Shaping a nanobody against a colicin D immunity protein domain

How does a binder hold on to a helical surface where oily side chains lie close to charged ones? That is the problem posed by this site on a colicin D immunity protein domain-containing protein from Actinomycetota. Covering nonpolar groups releases water, but burying a charge without a partner is costly.

Target sequence: MGKQWWSSWVLAVTPYGVLLRLLIDGRISGEEFEVVFLPLYKKDSTQWSPEIFDVLDGLFADVDDFCSDPDLLIKVGGIDELELRRRATLAFERLSALAG

Starting nanobody sequence: QVQLVESGGGLVQPGGSLRLSCAASGFLSNFILMNWYRQVPGQGLEWVTSITLFGATAYADSVKGRFTVSRDNPKSTVSLQMNSLKPEDTGVYYCMAIYIDDYYTEHWGQGTQVTVSS

Backbone model:
């Protein structure tokens, strides 16, 4: 893609875009993504547009469903790292379209 | 209070190199994301690079392969090695950090000027 995804984003969204890209590209694990994403999102006081909020809050729910322990995942369900990465890809695409 | 101070900016000819430093008053292990941004003349603030608390790095396409971000936790510094500098790299470079504490705060430095001109 010739267009840089971060050059058209609102600055407040950029840290989320960076983390999503790292996860999508396999540069960080689902666990590493969770460790950084949760405090970032939980402490973020930005008043988002409804569309951006829906993406970020949906991603928060996906991270909450993520389970890196295969024994627990088998017993209680949830999503594994592959599924988290798929959802992160969709979130990244939506944020890119919305930020513009 | 966490403070960030950038240094290492200056005037350099095209093709030259500069190394920027961002000194933090706290332990870097408390920063979940460290970032470099730049204010390019006549444009808004532009993201340049990030490094996570785990050492994973991301770069804007315009600087990939030329810039390298690194961190030195014992010295509480983040560095940006800038090689093969171009006139379009001219701008004020800011270090920004997101810190793990009881309050969400983006911590910004004061900026350091980089000028690439013949």
């Amino acid at each position: 893609m010739g267009k840089q995804w971060w050059s058209s984003w609102v600055l407040a969204v950029t840290p989320y875009g960076v983390l999503l890209r790292l996860l999508i590209d396999g540069r960080i694990s689902g666990e590493e993504f969770e460790v950084v994403f949760l405090p970032l999102y939980k402490k973020d006081s930005t008043q988002w547009s409804p569309e951006i909020f829906d993406v970020l809050d949906g991603l928060f729910a996906d991270v909450d469903d993520f389970c890196s322990d295969p024994d627990l995942l088998i017993k209680v369900g949830g999503i594994d790292e592959l599924e988290l990465r798929r959802r992160a890809t969709l979130a990244f695409e939506r944020l890119s379209a919305l930020a513009g | 209070q966490v403070q960030l101070v950038e240094s290492g900016g200056g005037l350099v000819q095209p093709g030259g190199s500069l190394r920027l430093s961002c000194a933090a008053s706290g332990f870097l292990s408390n920063f979940i994301l460290m970032n470099w941004y730049r204010q390019v003349p006549g444009q808004g603030l532009e993201w340049v690079t990030s490094i996570t608390l785990f050492g994973a790095t991301a770069y804007a396409d315009s600087v990939k392969g030329r810039f390298t971000v690194s961190r030195d936790n014992p010295k509480s510094t983040v560095s940006l090695q800038m090689n093969s500098l171009k006139p379009e790299d001219t701008g004020v470079y800011y270090c920004m950090a997101i810190y793990i504490d009881d309050y969400y705060t983006e911590h910004w430095g004061q900026g350091t000027q980089v000028t690439v001109s013949s």

Each effect comes from comparing modelled interfaces, so structures and outcomes alike are computed, not measured. Numbering is sequential along each chain. Every swap is made in the nanobody, whose binding loops are CDR1, CDR2 and CDR3, and each variant is built on and compared with the best design so far.

Problem: What does I32W/D101Q/Y104I, spanning CDR1 and CDR3, do to the starting design?

Solution: Predicted binding is greatly reduced, and the start is retained. Originally, I32 rests on target V36 and L40, D101 makes a backbone hydrogen bond with target K43, and Y104 lies against target L40, K43 and D44. The variant has no reliable pose, and no single swap can be blamed.

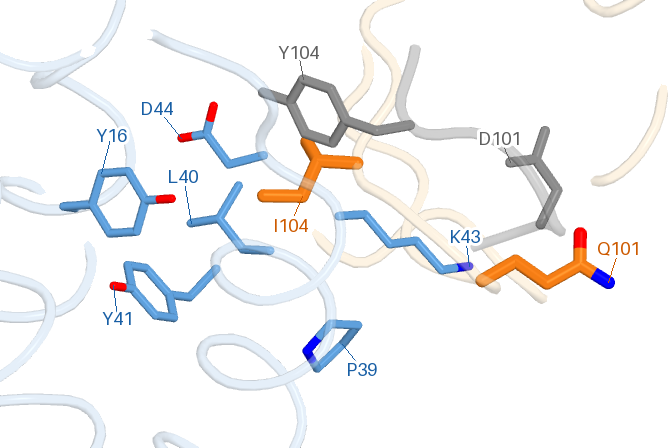
Y104I and D101Q on the earlier pose near target L40, K43 and D44, with old side chains gray, new ones orange and target residues blue. Each close-up shows one of several predicted models, with close polar atoms joined by dashes; the text follows the consensus of the predictions, so the two can differ.

Problem: How does L33M in CDR1 fare?

Solution: Predicted binding is improved, and M33 is kept. Leucine packs against target P15 alone, whereas methionine also reaches V18 and L19. Its longer, flexible chain probably follows this nonpolar surface more closely.

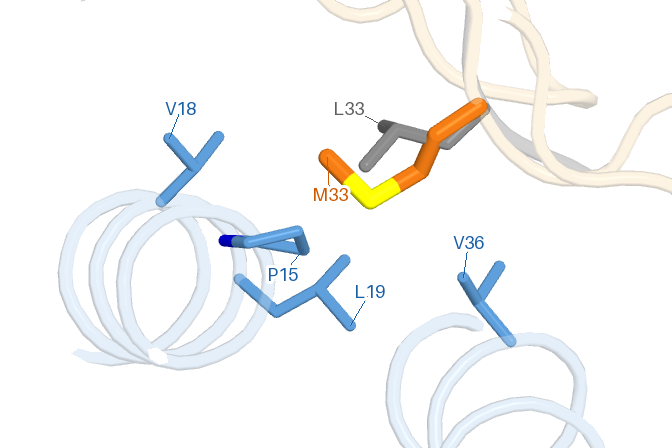
L33M beside target P15, V18, L19 and V36.

Problem: What happens when L53E puts a charge in CDR2?

Solution: Predicted binding is essentially unchanged, so L53 stays. Leucine only grazes target V35, and glutamate only grazes V35 and V36. The position seems exposed enough for a charge to remain in water.

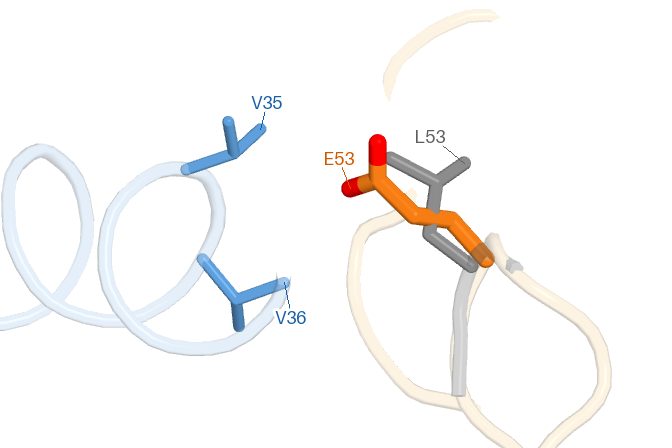
L53E near target V35 and V36.

Problem: What is the effect of S50R in CDR2?

Solution: The swap is computed to be strongly unfavorable and is dropped. Serine sits just within reach of target V18, and arginine leaves no dependable pose. A long, charged side chain may find neither room nor a partner here.

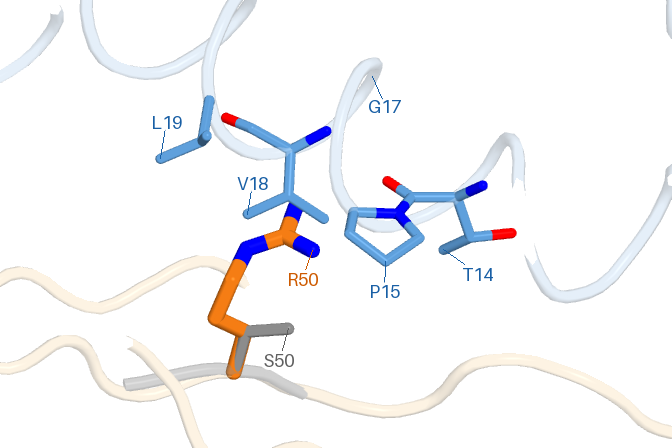
S50R on the earlier pose, near target P15, V18 and L19.

Problem: And S50Q, at the same position?

Solution: Predicted binding is again sharply reduced, and S50 remains. Serine's light touch on target V18 gives way to an uncertain pose. Glutamine is neutral, so size is a likelier shared cause than charge.

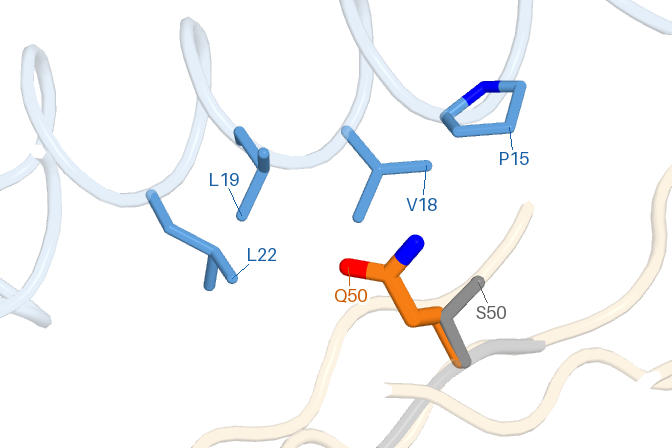
S50Q on the earlier pose, near target V18, L19 and L22.

Problem: What comes of S50M/Y103F/Y104H, across CDR2 and CDR3?

Solution: The combination is computed to be very unfavorable and is discarded. Beforehand, S50 brushes target V18, Y103 brushes target K43, and Y104 packs against target K43 and D44. Afterward, the binder cannot be placed reliably. Crowding at position 50 would fit, but the tyrosine swaps may also contribute.

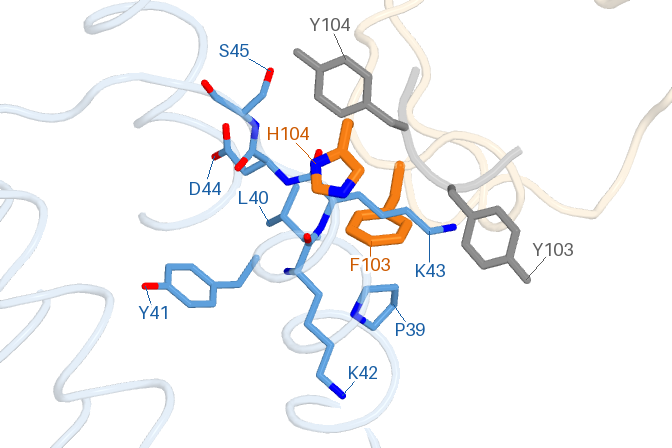
Y104H and Y103F on the earlier pose, near target K43 and D44.

Problem: How does I32V/F54W/T57H, in CDR1 and CDR2, compare?

Solution: Predicted binding is much reduced, and none of the swaps is kept. The smaller V32 holds target V36 but loses P39. W54 meets target E32, V35 and V36 as phenylalanine does, and H57 preserves the backbone hydrogen bond with target R27. Such modest contact changes do not explain so large a loss.

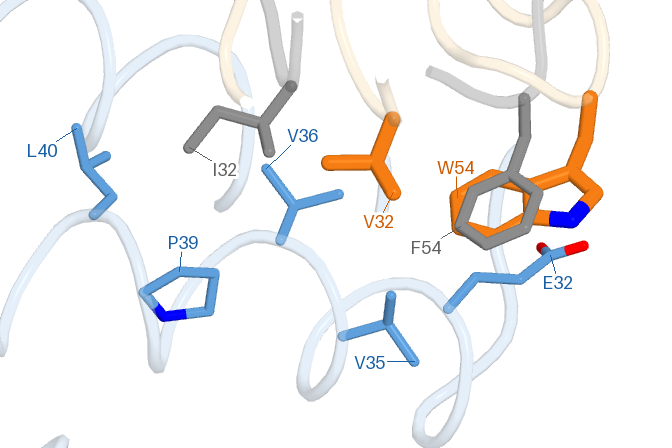
F54W and I32V beside target E32, V35, V36 and P39.

Problem: What does A58V do in CDR2?

Solution: Predicted binding is reduced, so alanine stays. Valine adds target V18 to alanine's contact with L22, and binder S50 also settles against V18. The added contacts do not account for the loss, though valine's branching next to the backbone may fit awkwardly.

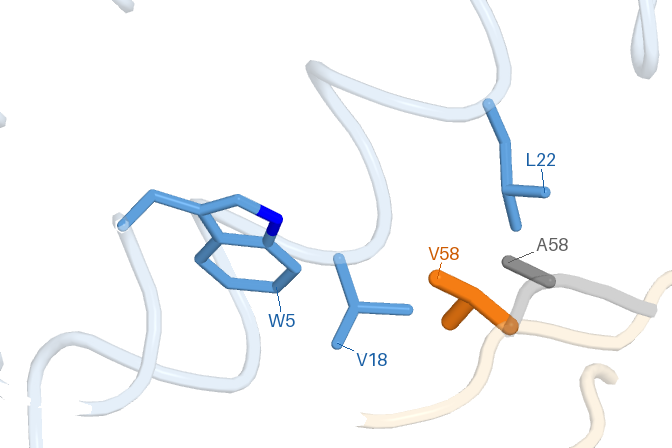
A58V with target W5, V18 and L22.

Problem: How does A58L fare at that position?

Solution: This swap is computed to be favorable, and L58 is carried forward. Where alanine meets only target L22, leucine reaches W5, V18, R21 and L22. Binder S50 packs against target V18, but it does so with V58 too. The likelier advantage is that leucine branches farther out, extending its nonpolar tip across the patch.

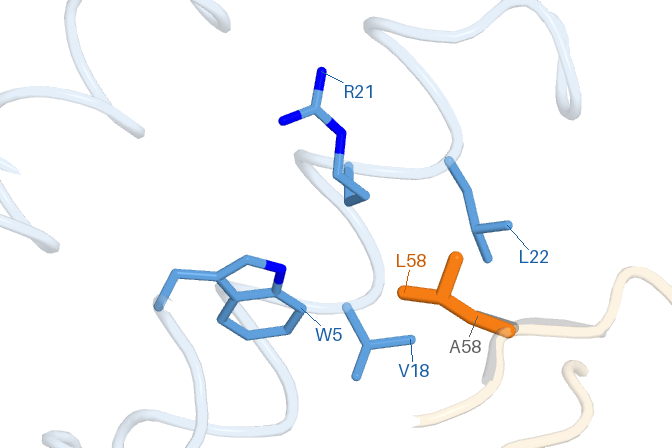
A58L among target W5, V18, R21 and L22.

Problem: What follows from M33H in CDR1?

Solution: Predicted binding is heavily reduced, and methionine is retained. M33 lies against target P15, V18 and L19, while histidine yields no trustworthy pose. A rigid, polar ring probably suits this oily patch less than either methionine or leucine.

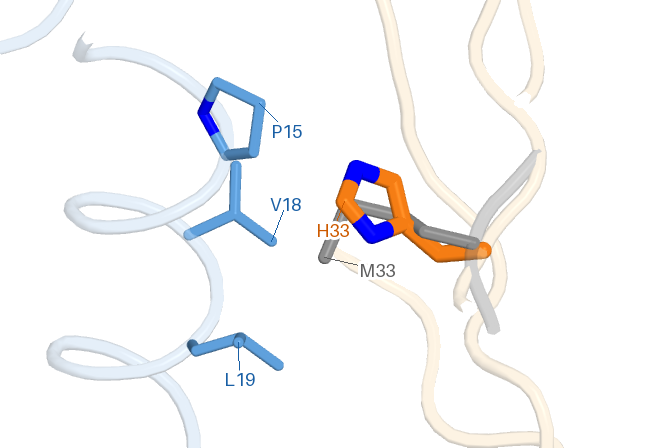
M33H on the earlier pose, beside target P15, V18 and L19.

Problem: What is the result of E106F in CDR3?

Solution: Predicted binding is improved, and F106 joins the design. Glutamate hardly reaches target A12, whereas phenylalanine packs against L40 and D44. Binder T105 also gains a hydrogen bond to the backbone of target K43. The ring plausibly covers exposed nonpolar surface, and removing a negative charge near target D44 may help.

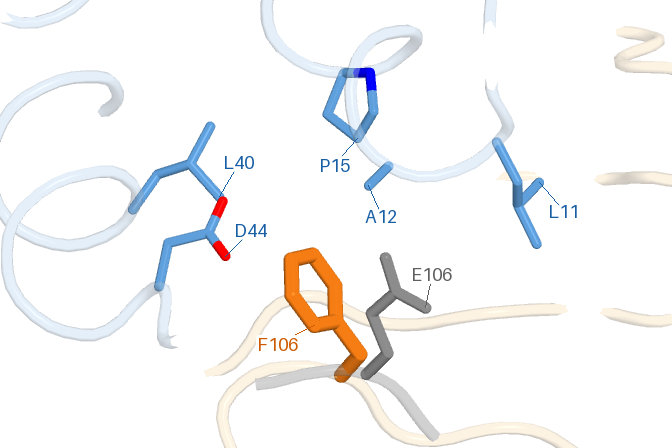
E106F with target A12, L40 and D44.

Problem: How does F54N in CDR2 turn out?

Solution: It is computed to be highly unfavorable, so F54 stays. Phenylalanine spans target E32, V35 and V36, but asparagine merely skims E32. The small amide apparently cannot replace the ring's cover over the two valines.

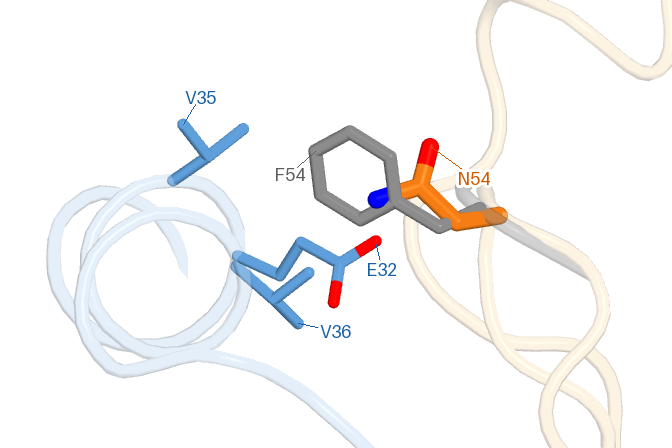
F54N near target E32, V35 and V36.

Problem: What does I32L/D102P/T105I, in CDR1 and CDR3, bring?

Solution: Predicted binding is improved, and all three swaps are kept. L32 retains target V36 and P39 but gives up L40, while binder M33 gains target V36. D102 and T105 both lose hydrogen bonds to target K43. P102 makes no lasting contact, but I105 packs against target L40 and K43. Nonpolar packing or a proline-stiffened loop may outweigh the lost bonds, although no swap can be credited alone.

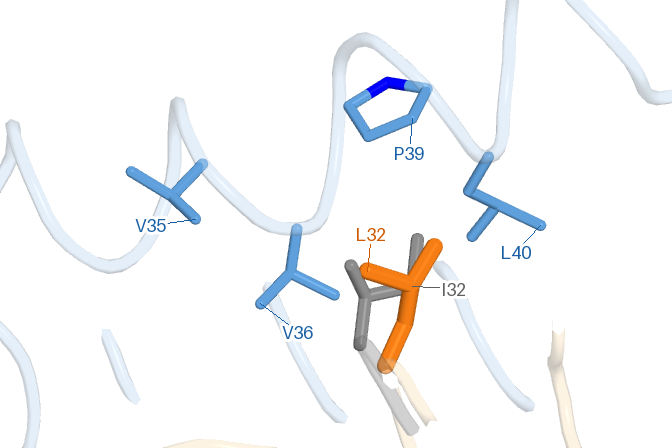
I32L beside target V36, P39 and L40.

Problem: What happens with L58R in CDR2?

Solution: Predicted binding is greatly reduced, and leucine remains. Its packing against target V18, R21 and L22 disappears as the binder takes a different pose, with R58 against the likewise positive target R27. Lost nonpolar contact and charge repulsion probably both count.

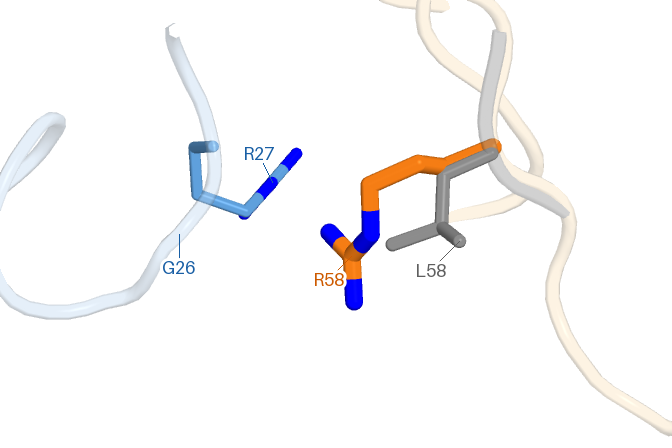
L58R near target G26 and R27, with the old binder laid onto the new pose.

Problem: And L58Y, which puts a ring there?

Solution: The swap is computed to be strongly unfavorable and is set aside. Leucine nestles among target V18, R21 and L22, but tyrosine gives no settled pose. The ring may be too broad and rigid for that space.

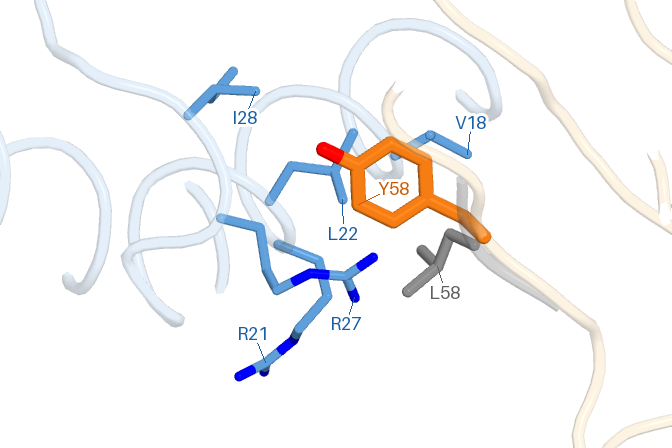
L58Y on the earlier pose, near target V18, R21, L22 and R27.

Problem: How does F54M/A56V/L58V, all in CDR2, fare?

Solution: Predicted binding is sharply reduced, and the set is dropped. Before the swaps, F54 covers target E32, V35 and V36, A56 touches target L22, and L58 meets target V18, R21 and L22. The variant's placement is uncertain. V58 is suspect given its earlier result, but the effects cannot be separated.

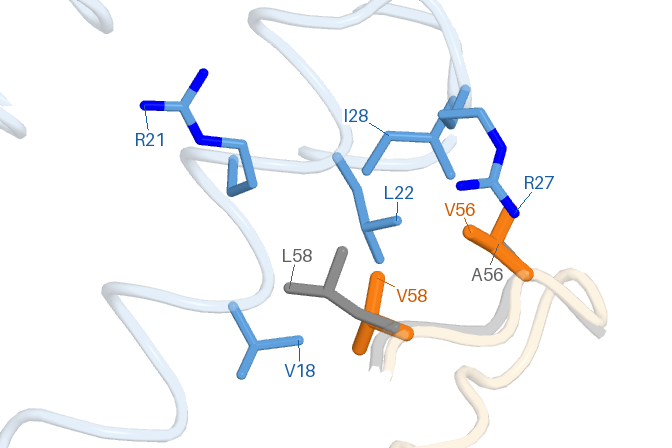
L58V and A56V on the earlier pose, near target V18, R21 and L22.

Problem: What is the effect of L58E/I100D/I105N, across CDR2 and CDR3?

Solution: Predicted binding is reduced, so the best design so far stands. E58 forms salt bridges with target R21 and R27, but loses V18 and L22 and approaches the negative D25. D100 keeps target P39 and trades packing against K43 for a salt bridge. N105 keeps target K43 but loses L40. Together, the new charge pairs seem not to repay the lost packing and the cost of shedding water.

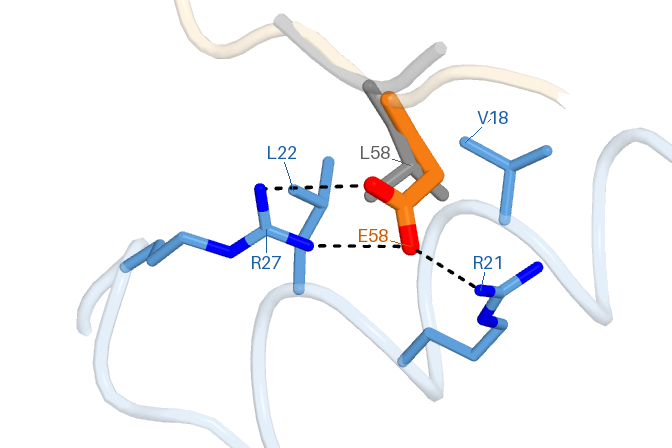
L58E with target V18, R21, L22 and R27.

Problem: What does I98V do in CDR3?

Solution: Predicted binding is about the same, and I98 stays. Both side chains rest on target P15 and L40, suggesting that the extra methyl group matters little. Elsewhere, binder D101 gains a backbone hydrogen bond with target K43, while F54 loses target V36 and I100 loses target K43.

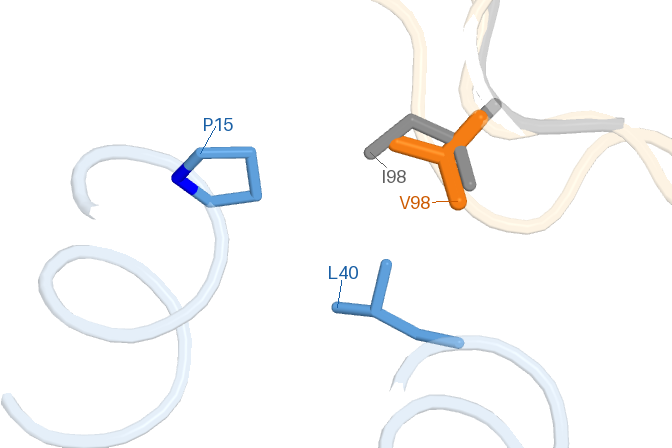
I98V beside target P15 and L40.

Problem: What comes of L53G in CDR2?

Solution: Predicted binding is effectively unchanged, and L53 is retained. Leucine's faint contact with target V35 and V36 vanishes, and neighboring binder F54 loses target V36. As with glutamate, the result suggests that side chain 53 contributes little.

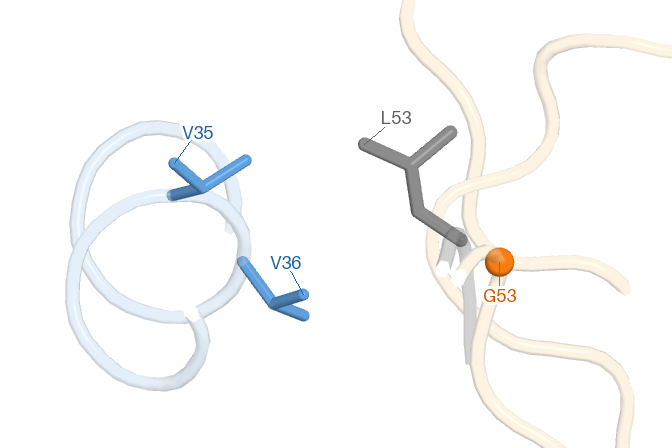
L53G near target V35 and V36.

The best design overall carries I32L/L33M/A58L/D102P/T105I/E106F. Its predicted binding is greatly improved over the start, and its interface is modelled with confidence.

Final sequence: QVQLVESGGGLVQPGGSLRLSCAASGFLSNFLMMNWYRQVPGQGLEWVTSITLFGATLYADSVKGRFTVSRDNPKSTVSLQMNSLKPEDTGVYYCMAIYIDPYYIFHWGQGTQVTVSS

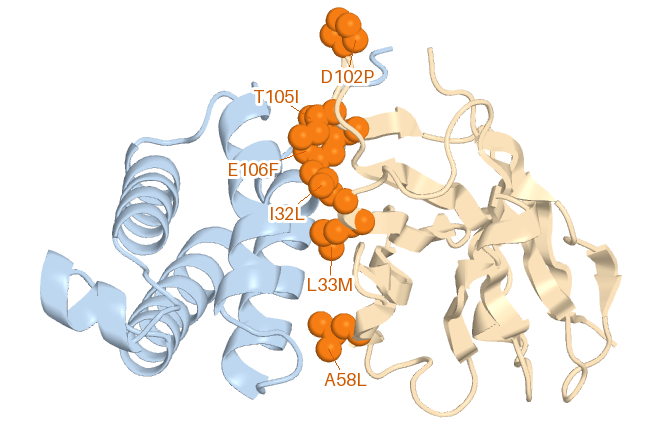
The final complex, with the target pale blue, the binder pale orange and side chains that differ from the start as orange spheres.

For this target, the predictions favor well-fitted nonpolar side chains. The clearest choices are flexible M33 over target P15, V18 and L19, L58 against target V18, R21 and L22, and aromatic F106 at target L40 and D44. F54 is worth preserving over target V35 and V36, as is a small residue at binder position 50. L32 and I105 are favored as a set with P102, while position 98 accepts isoleucine or valine and position 53 appears tolerant.

Around these, binder I100 covers target P39 and K43, and T57 makes a backbone hydrogen bond with target R27. Framework residues Y37, L45, W47 and W108 together cover target W6, L11, T14 and V18, though no variant tests them.

The predictions argue against long side chains at binder position 50, histidine at 33, asparagine at 54, and valine, arginine or tyrosine at 58. They also discourage trading nonpolar packing for salt bridges, even with the target's arginines and lysine close at hand.